# Editing a minibinder against RNA 2',3'-cyclic phosphodiesterase

The binder covers a surface of strands and loops on a gammaproteobacterial RNA 2',3'-cyclic phosphodiesterase, where aromatic side chains lie among many arginines.

Target sequence: MSSPSTTHDQRRLFLALWPEDAERRQMAEMAASIAGRRRVRDAHLHLTLVFLGATDSAHLAAYEAALADVSVPILDLILDRYGYWPRPRILWLGCSRSSLELDNLVANLRQRLCGCGFTPERRPFQAHITLARNHPGPAPMQSPVAPVHWRIGEVALVESLREENGSCYRVLRRWPG

Starting binder, 68 residues: MFDEEEFLEDSESFLRYFEEARRDPELRRRIVRYIKSMPISPMEILYDFEDWLPSDEMMNEMERWLRE

All structures and effects here come from a structure prediction model, with no binding measured. Each variant is built on the running best and compared with it. Edited residues belong to the binder, and their contact partners to the target.

## Variant 1

Problem: Glu4, in a loop, forms a salt bridge with target Arg87. What does Glu4 to Pro do?

Solution: The edit is predicted to be tolerated, and the running best stays. Proline makes no steady contact, suggesting that the bridge is dispensable.

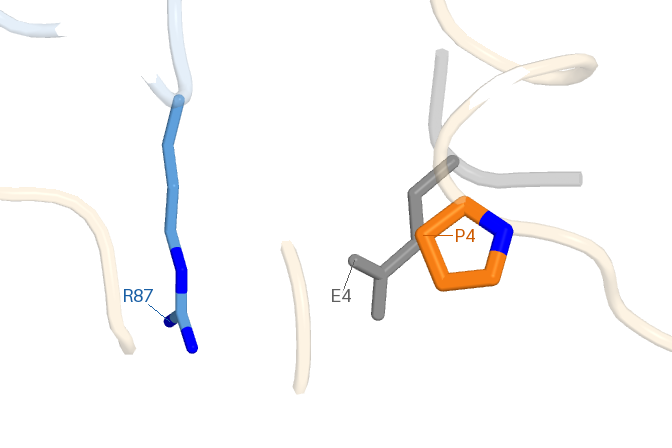
Glu4 to Pro near target Arg87, with the old side chain gray, the new one orange and the target blue. Only one of the repeated predictions is pictured each time, with dashes for its possible hydrogen bonds; some don't hold up in repeat predictions, and the text doesn't count them.

## Variant 2

Problem: Phe49, in helix 3, hydrogen-bonds through its backbone to target Ser167. How does Phe49 to Tyr fare?

Solution: Predicted affinity is higher, and this becomes the running best. Tyr49 only grazes Ser167, so these contacts do not explain the gain.

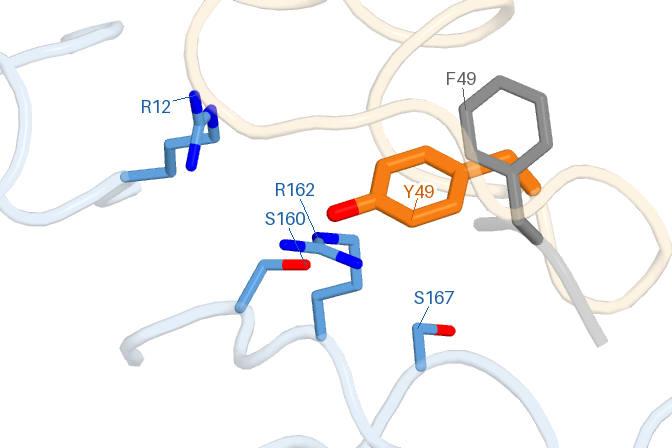
Phe49 to Tyr, with target Arg12, Ser160, Arg162 and Ser167.

## Variant 3

Problem: Glu44, in helix 3, rests against target Phe51 and hydrogen-bonds to His128 and Thr130. What follows from Glu44 to Gln?

Solution: The variant is predicted to bind far worse. Gln44 touches Thr48 and Phe51 but loses those hydrogen bonds. Since the shape hardly changes, this site probably prefers a carboxylate.

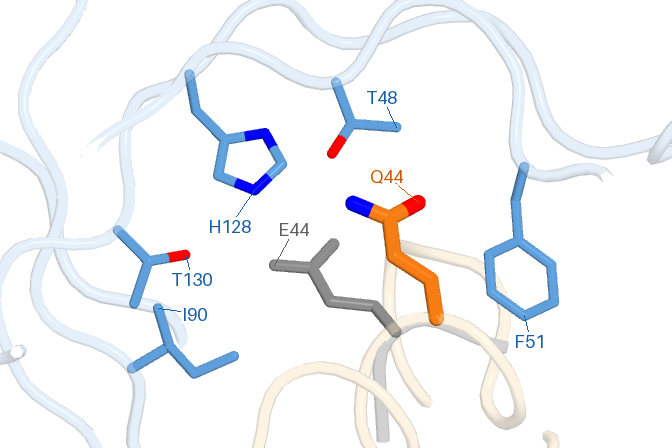
Glu44 to Gln, with target Thr48, Phe51, His128 and Thr130.

## Variant 4

Problem: Pro42, in helix 3, grazes target Glu121 and Arg123. Glu63, in helix 4, pairs with Arg12 and hydrogen-bonds to the Ala54 backbone. What about Pro42 to Tyr with Glu63 to Phe?

Solution: The calculation disfavors the pair. Tyr42 lies against Glu121, while Phe63 finds no steady partner. Losing the glutamate's polar contacts may matter, but neither edit is tested alone.

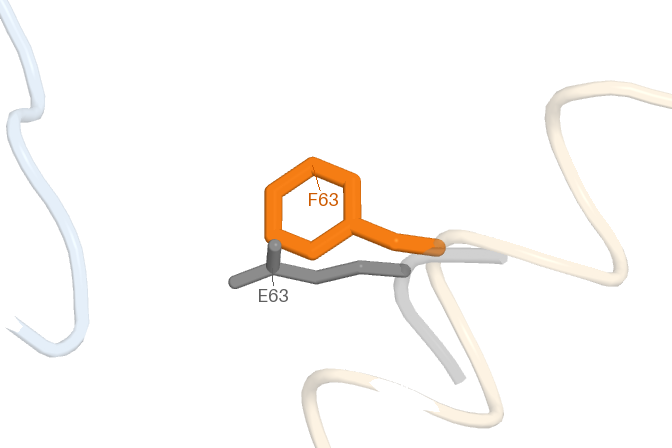
Glu63 to Phe, with the old binder overlaid on the new pose and no target residue near enough to draw.

## Variant 5

Problem: Loop residue Glu9 forms a salt bridge with target Arg89. What is the effect of Glu9 to Trp?

Solution: Predicted affinity is about the same, so the edit is not kept. Trp9 leans on Pro88, perhaps replacing the charge pair with comparable nonpolar contact.

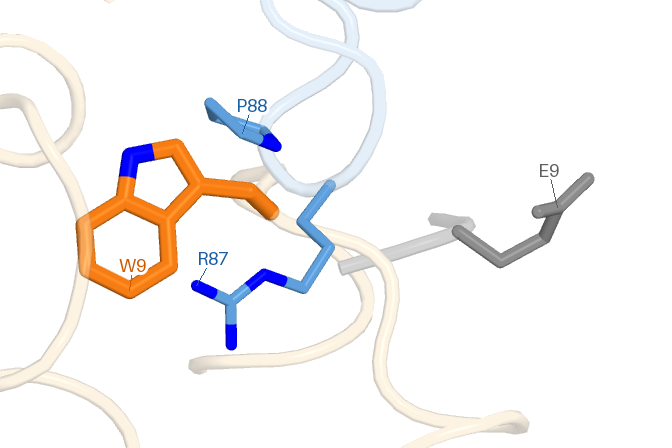
Glu9 to Trp near target Arg87 and Pro88, with the old binder overlaid on the new pose.

## Variant 6

Problem: Tyr34, in helix 2, lies against target Arg87, and Glu44 bonds to His128 and Thr130. How do Tyr34 to Glu and Glu44 to Tyr fare together?

Solution: By the model, this variant is less likely to bind. Glu34 forms a salt bridge with Arg87, while Tyr44 bonds to Thr48 and touches His128. These contacts may not make up for the missing carboxylate at position 44.

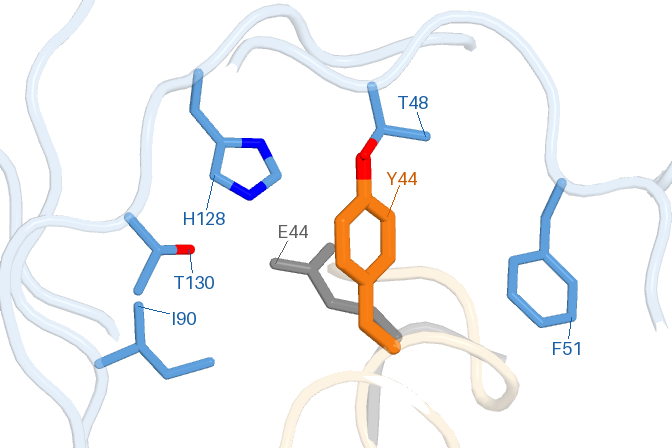
Glu44 to Tyr, with target Thr48, Phe51, His128 and Thr130.

## Variant 7

Problem: Tyr34 touches target Arg87, and Glu63 reaches Arg12 and Ala54. What happens with Tyr34 to Ile and Glu63 to Asp?

Solution: Predicted affinity is lower. Ile34 only brushes Arg87, and Asp63 scarcely reaches Gly53 and Ala54. Aspartate keeps the charge, so lost reach at either position is a plausible cause.

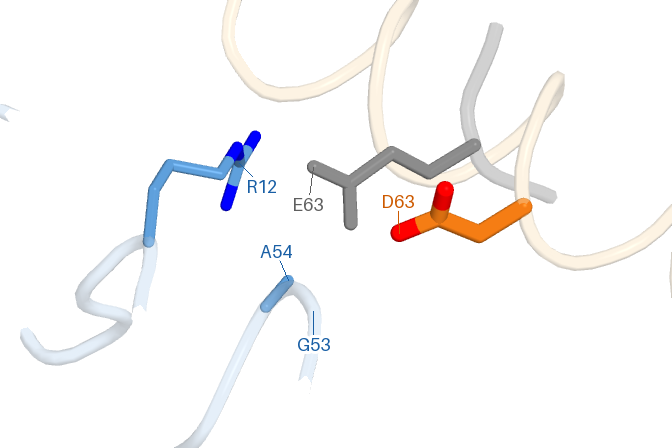
Glu63 to Asp, with target Arg12, Gly53 and Ala54.

## Variant 8

Problem: In helix 3, Glu44 bonds to target His128 and Thr130, while Asp48 pairs with Arg133 and bonds to Tyr169. What about Glu44 to His with Asp48 to His?

Solution: The combination is predicted to be damaging. His44 touches Phe51 and His128 without the old hydrogen bonds. His48 gains contact with Phe14 and Phe51 but loses the salt bridge. Added packing seems a poor substitute for the acids.

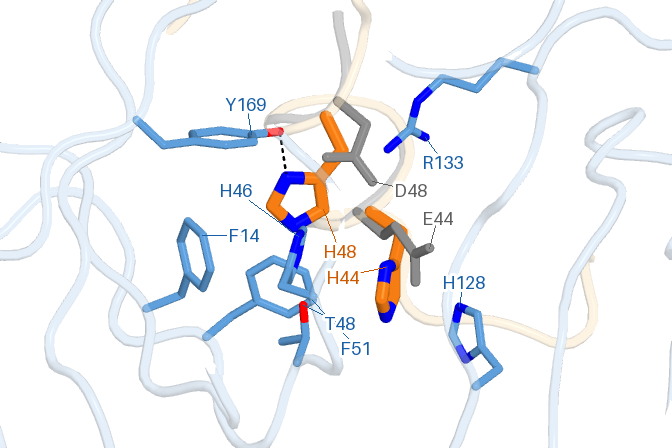
Asp48 to His and Glu44 to His, with target Phe14, Phe51, His128, Arg133 and Tyr169.

## Variant 9

Problem: Loop residues Pro39 and Ile40 both touch target Trp85, and their backbones bond to Gln126 and Arg123, respectively. What do Pro39 to Ala and Ile40 to Leu do?

Solution: The variant is predicted to bind worse. Leu40 adds contact with Ile90, but Ala39 loses the Gln126 bond, possibly because the loop sits differently.

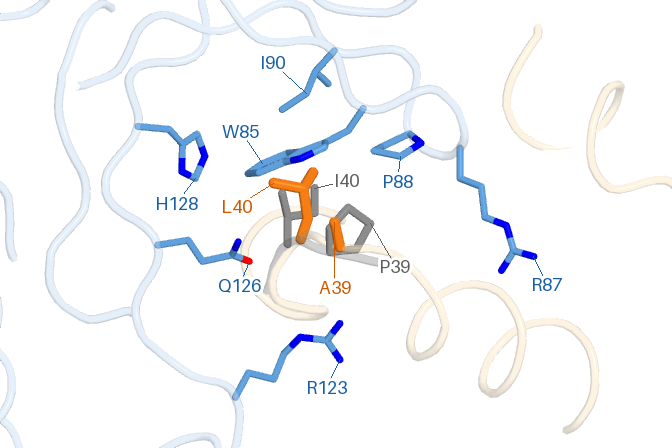
Ile40 to Leu and Pro39 to Ala, with target Trp85, Ile90, Arg123 and Gln126.

## Variant 10

Problem: Pro39 contacts target Trp85 and Gln126, and Met43, in helix 3, rests on Phe51. What follows from Pro39 to Leu with Met43 to Leu?

Solution: The calculation strongly favors the pair, and both edits join the running best. Leu39 keeps the backbone bond to Gln126 but leaves Trp85, while Leu43 stays on Phe51. Elsewhere, binder Leu8 gains contacts with target Pro88 and Arg89, and binder Tyr47 bonds to the backbone of target Leu13. The binder may seat better overall, though neither edit can be credited alone.

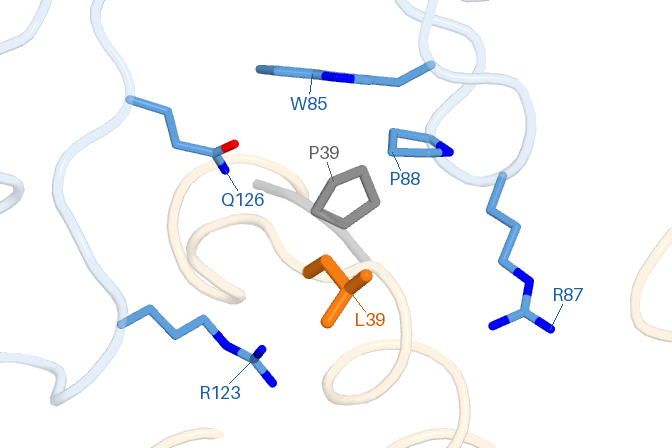
Pro39 to Leu, with target Trp85, Arg123 and Gln126.

## Variant 11

Problem: Loop residue Leu8 sits against target Pro88, and its backbone bonds to Arg89. How does Leu8 to Val fare?

Solution: Predicted affinity is much lower. Val8 keeps the bond and touches Arg89, but it loses Pro88 and the binder shifts. Leucine's extra length probably helps hold the pose.

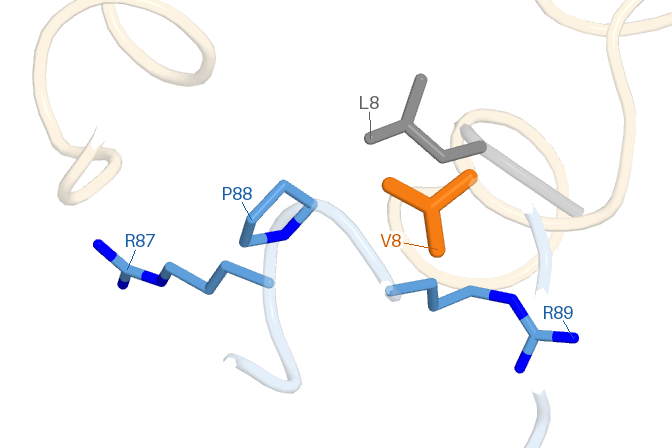
Leu8 to Val, with target Arg87, Pro88 and Arg89.

## Variant 12

Problem: Loop residue Ser41 touches target Phe51 and bonds to Glu121. Arg67, in helix 4, bonds to the Leu52 backbone. What about Ser41 to Val with Arg67 to Asn?

Solution: The model finds binding far less likely and cannot place the binder reliably. Valine lacks the hydroxyl and asparagine lacks arginine's reach, so either could be responsible.

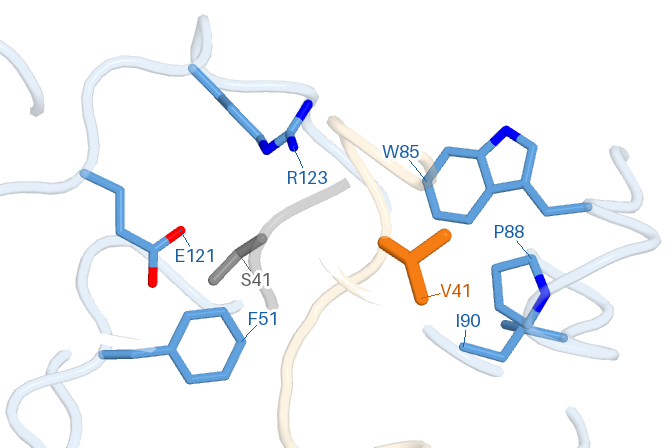
Ser41 to Val, overlaid on the earlier pose, with target Phe51, Glu121 and Arg123.

## Variant 13

Problem: Pro42 grazes target Glu121 and Arg123. Tyr49 now lies against Arg133 and Asn134 and bonds to the backbones of Pro88, Arg89 and Asn134. What do Pro42 to Gln and Tyr49 to Phe do?

Solution: Together they are predicted to be very damaging, and no dependable pose emerges. Removing the tyrosine hydroxyl is a likely cause, consistent with variant 2, although Gln42 may contribute.

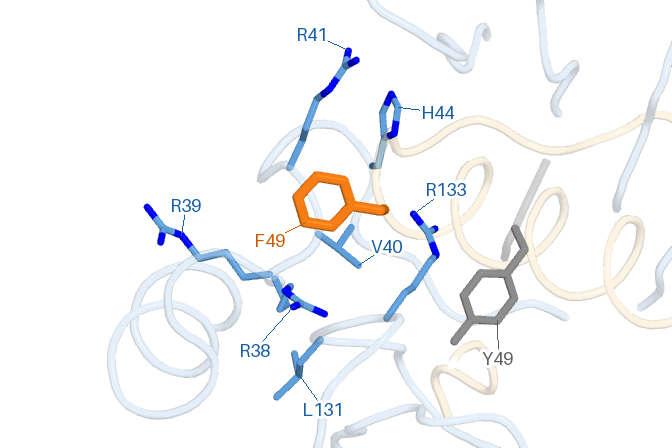
Tyr49 to Phe, overlaid on the earlier pose, with target Arg41, His44 and Arg133.

## Variant 14

Problem: Glu44 touches target Phe51 and bonds to His128, while Glu63 touches Gly53 and bonds to the Ala54 backbone. How do Glu44 to Arg and Glu63 to Ile fare?

Solution: This variant is predicted to bind much worse. Arg44 still bonds to His128, and Ile63 keeps Gly53 but loses the Ala54 bond. A more positive binder probably suits this arginine-rich surface poorly.

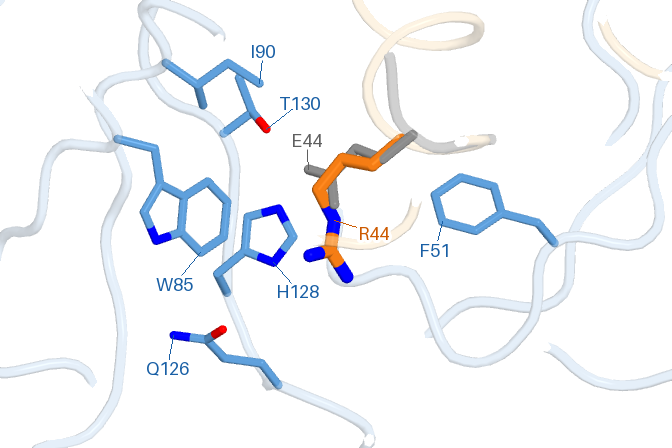
Glu44 to Arg, with target Phe51, His128 and Thr130.

## Variant 15

Problem: Glu9 now only brushes target Arg89 and Asn134. Asp48 touches Ile90 and pairs with Arg133. What follows from Glu9 to Lys with Asp48 to Glu?

Solution: The pair is predicted to be advantageous and joins the running best. Lys9 hardly reaches Asn134, whereas Glu48 keeps the salt bridge and adds a hydrogen bond to Thr130. The longer acid plausibly helps, but its effect is not isolated.

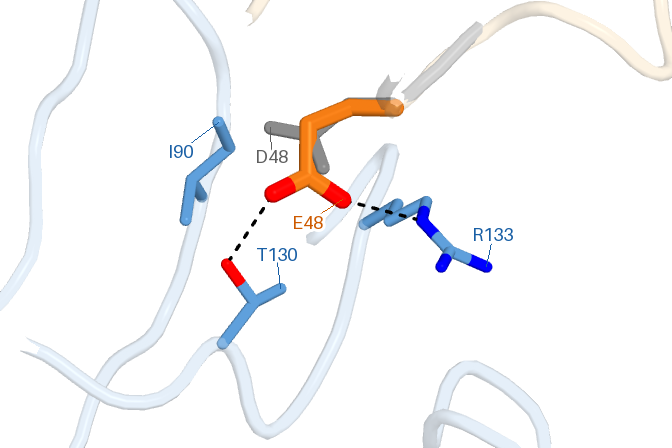
Asp48 to Glu, with target Ile90, Thr130 and Arg133.

## Variant 16

Problem: Glu48 engages target Ile90, Thr130 and Arg133, and Glu63 contacts Gly53 and Ala54. What about Glu48 to Gln with Glu63 to Ser?

Solution: The calculation strongly disfavors this variant and leaves its placement uncertain. Glutamine cannot form a salt bridge, and serine may be too short to reach Ala54.

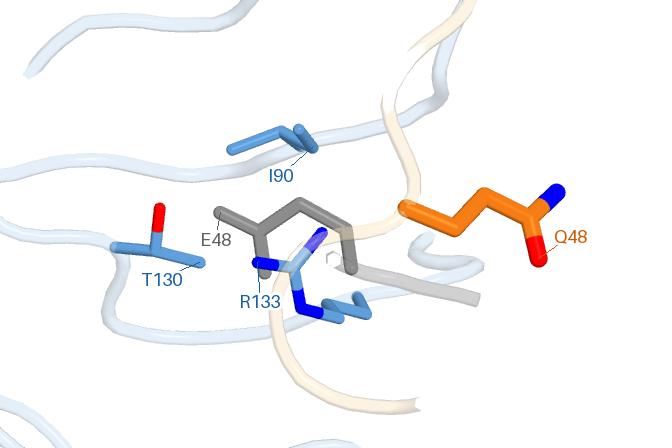
Glu48 to Gln, with target Ile90, Thr130 and Arg133.

## Variant 17

Problem: Leu8 contacts target Pro88 and Arg89. Tyr47, in helix 3, nestles among Arg12, Phe14 and Phe51 and bonds to the Leu13 and Gly53 backbones. What do Leu8 to Ala and Tyr47 to Thr do?

Solution: Predicted affinity falls sharply, with no trustworthy pose. Both smaller side chains probably give up packing, and variant 11 suggests that shortening Leu8 could be enough.

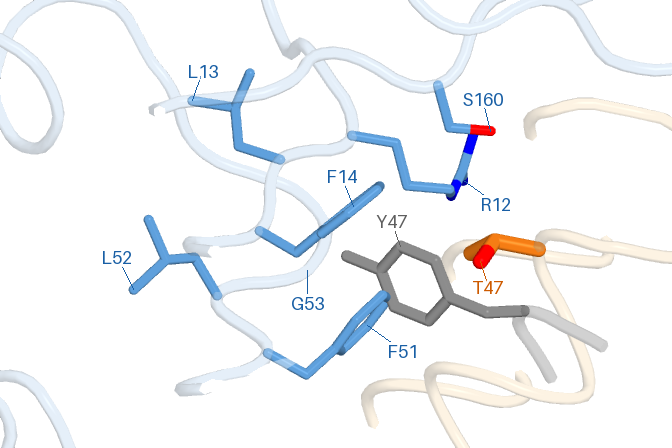
Tyr47 to Thr, with target Arg12, Leu13, Phe14, Phe51 and Gly53.

## Variant 18

Problem: The backbone of loop residue Leu53 bonds to target Arg162, and Glu63 contacts Gly53 and Ala54. How do Leu53 to Trp and Glu63 to Phe fare?

Solution: Binding is much less likely, by the model. Trp53 meets Arg12, Phe63 grazes Glu121, and the binder shifts, losing its Leu8 contacts. The bulky rings may not fit the earlier arrangement.

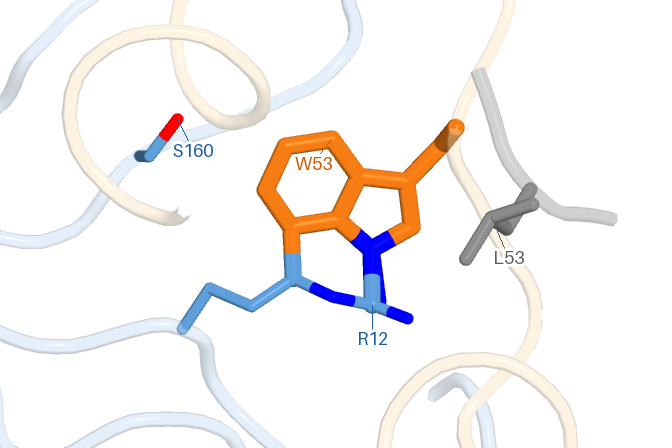
Leu53 to Trp near target Arg12 and Ser160, with the old binder overlaid on the new pose.

## What the target wants

The overall best is variant 15, predicted to bind far better than the start, with a confidently modelled interface. It carries Glu9 to Lys, Pro39 to Leu, Met43 to Leu, Asp48 to Glu and Phe49 to Tyr.

Final binder: MFDEEEFLKDSESFLRYFEEARRDPELRRRIVRYIKSMLISPLEILYEYEDWLPSDEMMNEMERWLRE

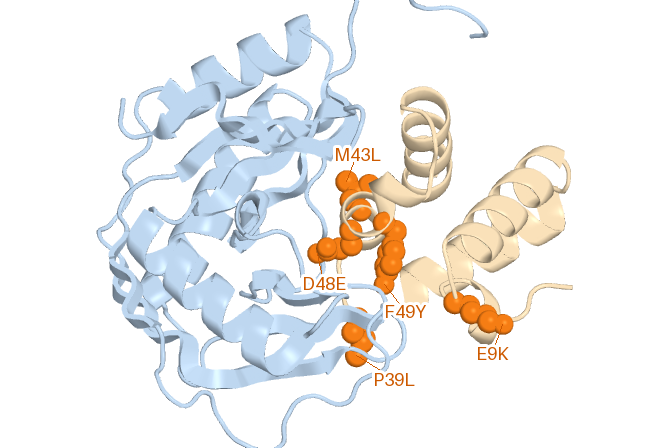
The final complex, with the target pale blue, the binder pale orange and side chains that differ from the start as orange spheres.

The predictions favor an acidic and aromatic helix 3: glutamate at position 44 facing target His128, glutamate at 48 reaching Thr130 and Arg133, tyrosine at 47 beside Phe14 and Phe51, and tyrosine at 49 bonding to the target backbone. Around it, they favor leucine at binder position 8 against target Pro88, leucines at 39 and 43 together, and glutamate at 63 reaching target Ala54. Single edits support the choices at 8, 44 and 49, while the others rest on paired edits.

Binder positions 4 and 9 appear permissive. The predictions argue against removing the acids at 44, 48 or 63, shortening Leu8, or trading hydrogen-bonding side chains for bulk alone.